# Editing a nanobody against a DUF1289 protein

The starting design was a 126-residue nanobody directed at a DUF1289 domain-containing protein from Gammaproteobacteria. All structures and binding changes described here are computational predictions, not observations.

Target: MKPNATTAMEQLIEEVRFTIPFELPVSDLCSGICNGCSKKLIDFLDIEIGDWEQRLQQGEKPGLGDIEKLAKTSRKIYRVLQKNKLV

Starting nanobody: EVQLQASGGGLVQAGGSLRLSCAASGRTDDIAVMAWFRQAPGKEREFVTAINWKNGRTSYTDSVKGRFTISRDNAKNTVYLEMNSLKPEDTAVYYCATLESDSDFYFRNEDNYNYWGQGTQVTVSS

Predicted structure:
């Protein structure tokens, strides 16, 4: 079963919110060797997700390209966090 | 190399409650997500709920929100599914599954799950 575009974006946002540790304190992000890149990536994704959450709440309908772009960005950030053992 | 044992299914009248358990054993160090899926007769298996093993965050499919609660007991490597206000459409075999720390985080996609339990039958009569 394939959801409509709004549902698909909502599910993606939920998956990102479920997985990415947006609430990690700076001390955990910089333990040992500092992972400044990880903090920047997490902060960037937080802004992108929050923007889409607000746009969806306001009734904006995402396109399939919007979903693909956010999914690609989220996957890239997730892999960096995996490499740095933050997820 | 993870073994999953699901239990707690049964026959219950509509409006009733059940509690399912899924115990993990073997090499459990790399579990990232534990989830429940269900398959009704003649239908494809569908996502029900998941819990993030590291941070305890949960997710639910829309049809069970407010009625089902997933929880975990890390000391026992066990997740529970409390099912309340059961409806005949909840009738299915319920499977637990684990998603390990791998490259994908799409926990609603059953293809990403590495290990599966045998399932436990839940039957809700009207």
């Amino acid at each position: 079963m394939k959801p409509n575009a709004t549902t698909a974006m909502e599910q993606l946002i939920e998956e990102v919110r479920f997985t990415i540790p947006f609430e990690l304190p700076v001390s955990d992000l910089c333990s040992g060797i500092c992972n400044g890149c990880s903090k920047k990536l997490i902060d960037f994704l937080d802004i992108e997700i929050g923007d889409w959450e607000q746009r969806l709440q306001q009734g904006e309908k995402p396109g399939l390209g919007d979903i693909e772009k956010l999914a690609k960005t989220s996957r890239k950030i997730y892999r960096v966090l995996q490499k740095n053992k933050l997820v | 190399e993870v073994q999953l044992q699901a239990s707690g299914g049964g026959l219950v009248q509509a409006g009733g409650s059940l509690r399912l358990s899924c115990a993990a054993s073997g090499r459990t160090d790399d579990i990232a997500v534990m989830a429940w899926f269900r398959q009704a007769p003649g239908k494809e298996r569908e996502f029900v709920t998941a819990i993030n093993w590291k941070n305890g965050r949960t997710s639910y499919t829309d049809s069970v929100k407010g009625r089902f609660t997933i929880s975990r007991d890390n000391a026992k490597n066990t997740v529970y599914l409390e099912m309340n206000s059961l409806k005949p459409e909840d009738t299915a075999v319920y499977y637990c599954a684990t998603l390990e720390s791998d490259s994908d985080f799409y926990f609603r996609n059953e293809d990403n799950y590495n290990y599966w339990g045998q399932g436990t039958q839940v039957t809700v009569s009207s």

Numbering runs sequentially along each chain, without an antibody scheme. The nanobody's V33 in CDR1, and A50, N52, R57 and S59 in CDR2, gathered around target F18. CDR3 lay against two helical stretches of the target, one bearing the acidic E14 and E15, the other the basic R75 and R79. Each design below was compared with its parent, the best design up to that point.

## R108M

The binder's R108, in CDR3, formed a salt bridge with target E14. Changing it to methionine left predicted target engagement comparable to the parent's, and the edit was not kept. M108 packed against target Q11 and E14, which may have made up for the lost charge pair.

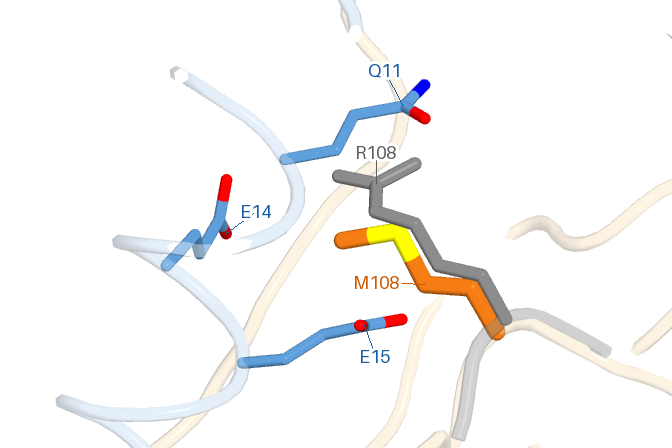
R108M beside target Q11, E14 and E15, with the old side chain gray, the new one orange and target residues blue, as in all the close-ups. Throughout, dashed lines are the polar contacts of just the one model drawn; a bond that most other predictions lack is treated as absent in the text.

## R57K and F105M

The binder's R57 hydrogen-bonded to the backbone of target R17 and I20, packed on F18 and paired with E23. In CDR3, F105 lay against target E15, V16, T19, S74, R75 and Y78. The sequence containing both edits was predicted to bind about as tightly as the parent, which stayed. K57 lost only the I20 bond, while M105 gave up E15 and R75. Keeping the charge at one site and the hydrophobic character at the other apparently sufficed.

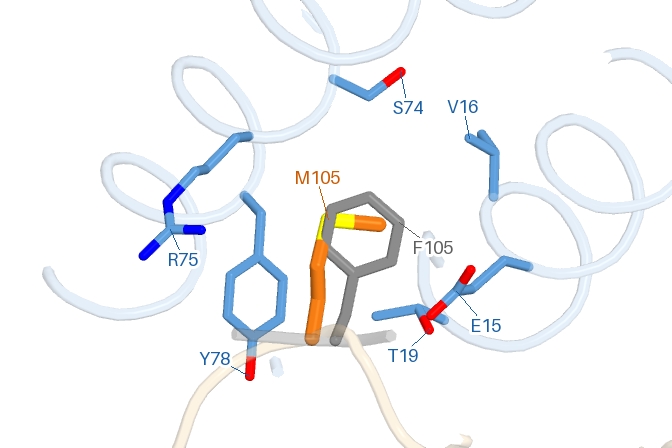
F105M among target E15, V16, T19, S74, R75 and Y78.

## K54S and S101G

K54, in CDR2, packed on the target's last residue, V87, and hydrogen-bonded to its backbone. S101, in CDR3, only grazed target Q82. Together the edits were a probable impairment to predicted binding and were dropped. The complex could not be modelled reliably, so the contacts offered no explanation, and neither edit could be singled out.

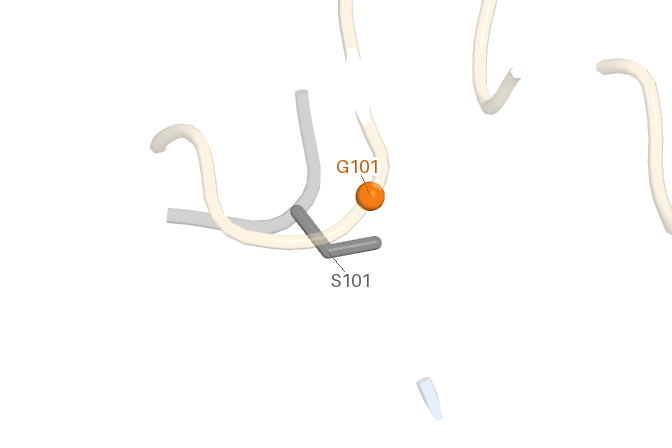
S101G, with no target residue near enough to draw.

## S103D

The binder's S103 hydrogen-bonded through its backbone to target R79. The aspartate variant was predicted to bind worse and was discarded. Its placement was too uncertain to read contacts from, but an acid near target arginines was evidently no guarantee of a gain.

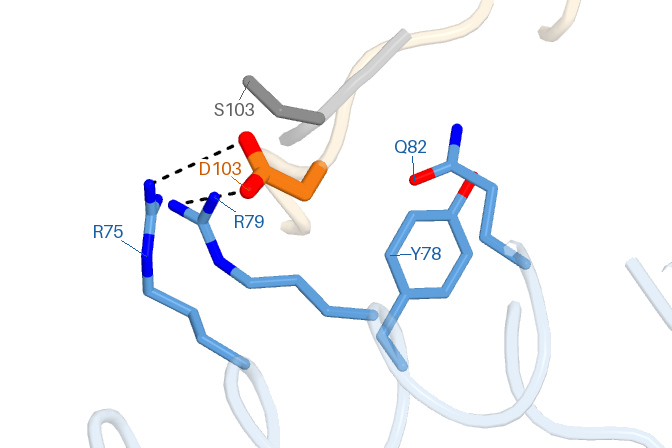
S103D near target R75, Y78, R79 and Q82.

## F107R

The binder's F107 packed against target E15 and F18. I'd call arginine here a predicted loser for binding, and the parent stood. No dependable binding arrangement emerged. Arginine could in principle pair with E15, but it was plausibly a poor substitute for a nonpolar ring against F18.

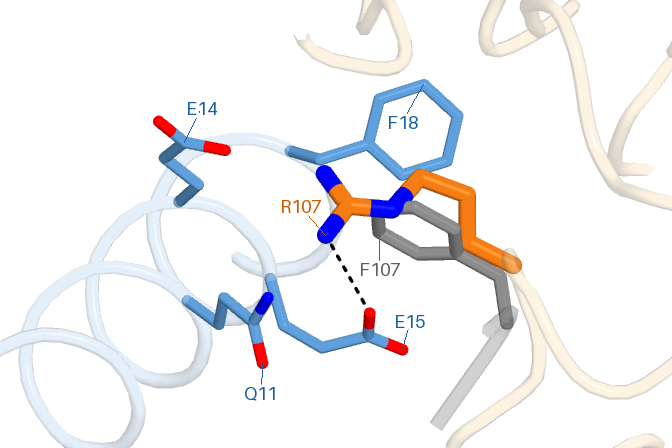
F107R near target Q11, E14, E15 and F18.

## Y106F

The binder's Y106 packed on target E15 and hydrogen-bonded to R75. Removing its hydroxyl was predicted to make a far better binder, and this design became the parent. F106 packed on target L12 and A71 as well as E15 and R75, and the backbones of binder F107 and R108 gained hydrogen bonds to E15. A hydroxyl is costly to bury among nonpolar groups, so losing it probably let the ring settle between the helices and seat the neighboring backbone better.

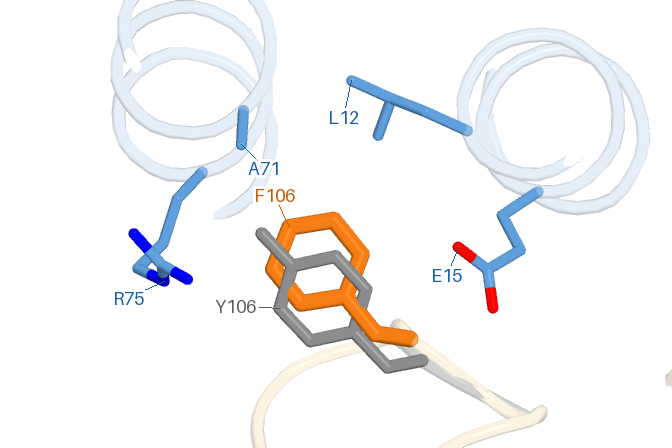
Y106F among target L12, E15, A71 and R75.

## V33I and R57Y

The binder's V33 and R57 both touched target F18, with R57 also holding E23 and the backbone of R17 and I20. The pair of edits reduced predicted engagement and was set aside. I33 and Y57 still packed on F18, but Y57 lost both backbone bonds and replaced the E23 salt bridge with a hydrogen bond. Those losses were a likely cause, although the bulkier I33 could also have contributed.

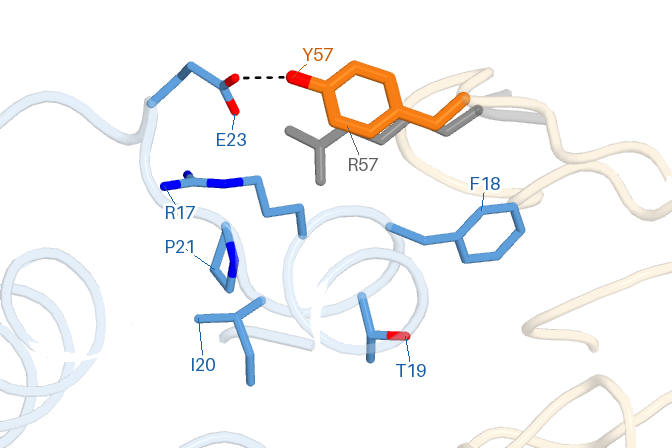
R57Y beside target R17, F18, T19, I20, P21 and E23.

## S59Y

The binder's S59 hydrogen-bonded to target E14 and packed on F18. The sequence containing tyrosine was predicted to bind more loosely and was not retained. Y59 kept both contacts and added packing on E14, but CDR3 contacts shifted. F105 gained target R75, while D104 lost its packing on R75, F106 lost A71, and F107 lost its backbone bond to E15. The larger residue may have nudged the nanobody out of its favored fit.

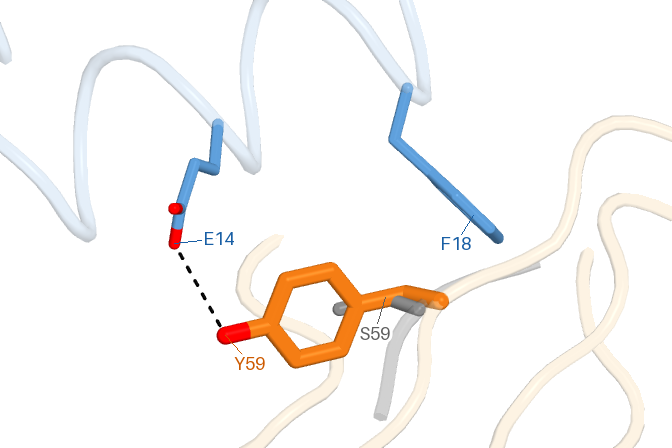
S59Y beside target E14 and F18.

## F105Y

In this parent, the binder's F105 packed on target E15, V16, T19, S74 and Y78. Adding a hydroxyl was predicted to impair binding severely, so phenylalanine stayed. Y105 hydrogen-bonded to S74 and touched R75, and binder K54 gained a bond to the V87 backbone. However, Y105 no longer packed on Y78, and binder F107 lost its bond to E15. The site probably could not take the longer, polar-tipped ring without disturbing the loop.

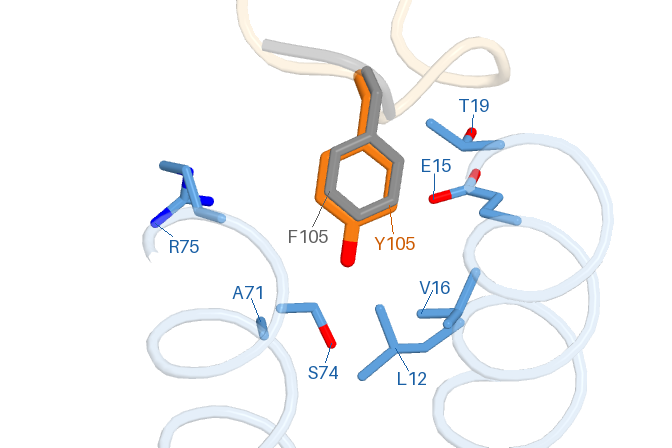
F105Y among target L12, E15, V16, T19, A71, S74 and R75.

## S103G and F105M

The binder's S103 now only brushed target Y78 and Q82, while F105 occupied the site around V16, T19 and Y78. The double variant was predicted to bind better and became the parent. G103 made a backbone hydrogen bond to Q82. M105 packed on V16, T19, S74 and Y78 and added a backbone bond to T19. Binder S101 lost its backbone bond to Y78, and D104 its packing on R75.

Glycine's backbone freedom and methionine's flexible side chain may have let the loop fit more closely. F105M had made little difference alongside R57K, but that was in another parent, so neither edit could take the credit alone.

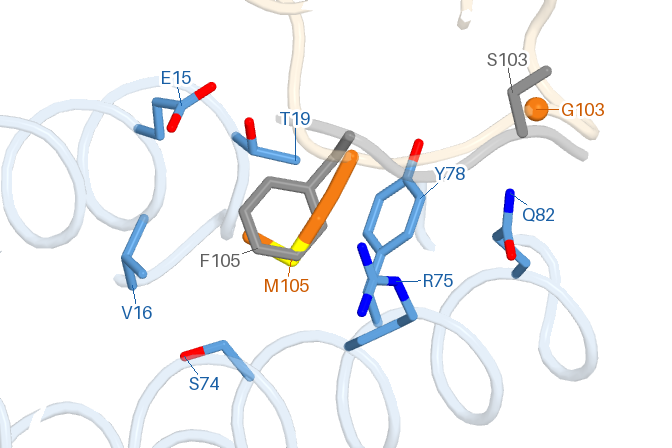
S103G and F105M near target E15, V16, T19, S74, R75, Y78 and Q82.

## R108E

Besides its salt bridge with target E14, the binder's R108 now packed on E15 and bonded to it through the backbone. I'd judge glutamate a loss for predicted binding, and it was not adopted. E108 kept the E15 contacts but put a negative charge close to both target glutamates, making repulsion the likely cause.

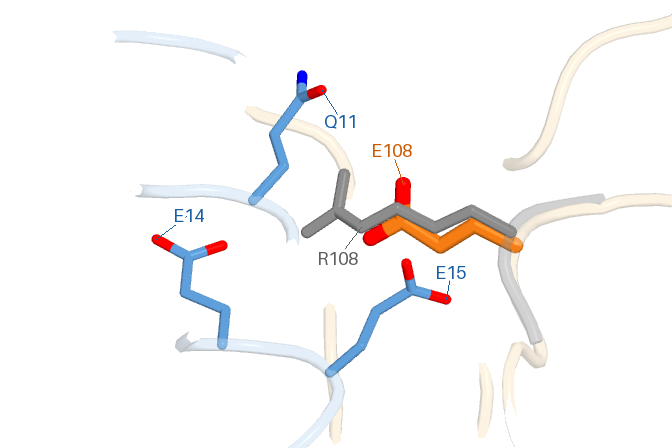
R108E beside target Q11, E14 and E15.

## R108M in the current parent

Methionine again replaced the binder arginine that paired with target E14 and contacted E15. It was predicted to leave binding essentially unchanged, and arginine stayed. M108 packed on Q11, E14 and E15 and kept the backbone bond. Taken with R108E, this suggested that avoiding a negative charge mattered more than supplying a positive one.

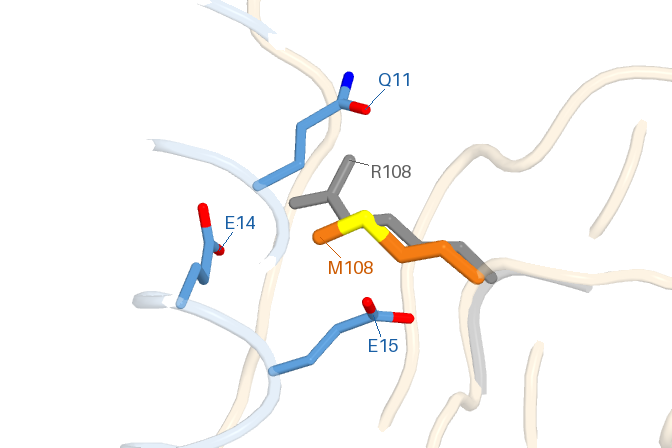
R108M beside target Q11, E14 and E15.

## K54R

The binder's K54 had no consistent target contact in this parent. With arginine, predicted engagement was comparable, and the edit was not carried forward. R54 packed on target V87, but a contact at the chain's very end apparently added little.

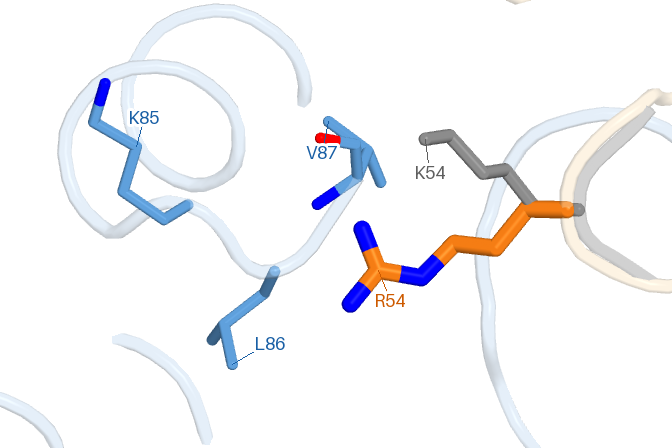
K54R near target K85, L86 and V87.

## E110Q

E110, in CDR3, made no lasting contact with the target. The sequence containing glutamine was expected to bind about as tightly, so the parent remained. Q110 also stayed clear of the target, which probably explains why removing the charge mattered so little.

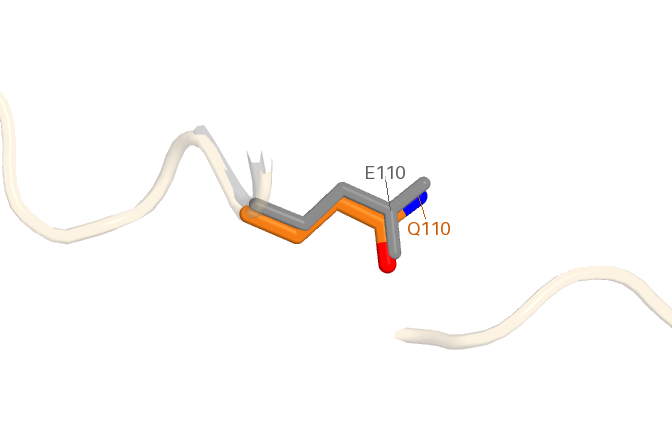
E110Q, with no target residue near enough to draw.

## D104G

The binder's D104 formed a salt bridge with target R75. Glycine here was a large predicted impairment and was rejected. G104 only skimmed Y78 and R79. Binder S101 and G103 lost their backbone bonds to Q82, and R108 its packing on E15, although S101 regained Y78 and K54 touched V87. The aspartate probably anchored the loop, and a second consecutive glycine may also have made it too flexible.

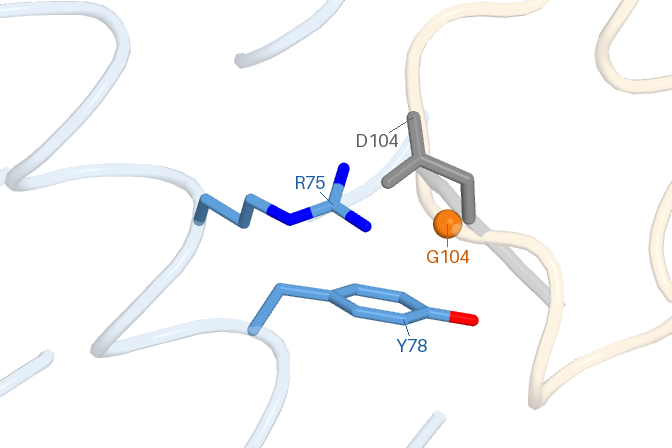
D104G near target R75 and Y78.

## R57K and R108M

These edits replaced the binder arginines paired with target E23 and E14, respectively. The variant was predicted to bind about equally well, and the parent was kept. K57 retained E23, F18 and the R17 backbone bond but lost I20. M108 again traded its salt bridge for packing, and binder K54 touched V87. Both substitutions seemed tolerated, as before.

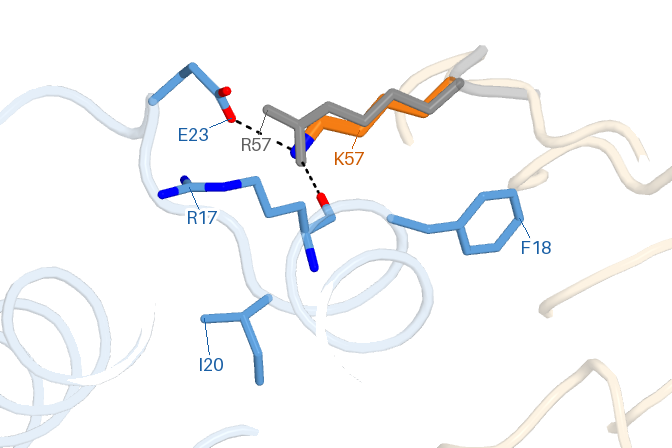
R57K beside target R17, F18, I20 and E23.

## The best design

The best design carried S103G, F105M and Y106F, all in CDR3. It was predicted to bind far better than the start, with a confidently modelled interface.

Final nanobody: EVQLQASGGGLVQAGGSLRLSCAASGRTDDIAVMAWFRQAPGKEREFVTAINWKNGRTSYTDSVKGRFTISRDNAKNTVYLEMNSLKPEDTAVYYCATLESDGDMFFRNEDNYNYWGQGTQVTVSS

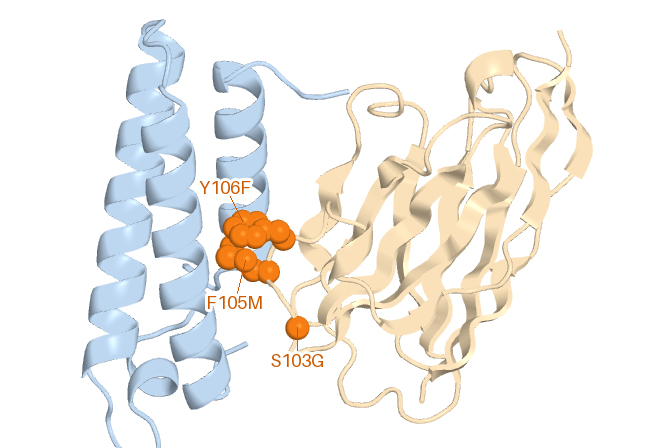
The whole final complex, with the target pale blue, the binder pale orange and side chains that differ from the start as orange spheres.

## What this target wants

The predictions favor a nonpolar center in CDR3. Binder position 106 suits phenylalanine against target L12 and A71, 105 takes methionine or phenylalanine against V16, T19 and Y78, and 107 keeps its ring against F18. Beside these, they favor aspartate at 104 to pair with target R75, and glycine at 103, at least together with M105.

Around target F18, the favored arrangement retains binder V33, A50, N52 and a small S59, with arginine or lysine at 57 reaching target E23. Binder position 108 accepts arginine or methionine, while the conservative changes at 54 and 110 made little difference.

The predictions argue against tyrosine at binder positions 59, 105 and 106, an acid at 103 or 108, arginine at 107 and glycine at 104. A new local hydrogen bond or contact was not enough when the rest of CDR3 lost its fit.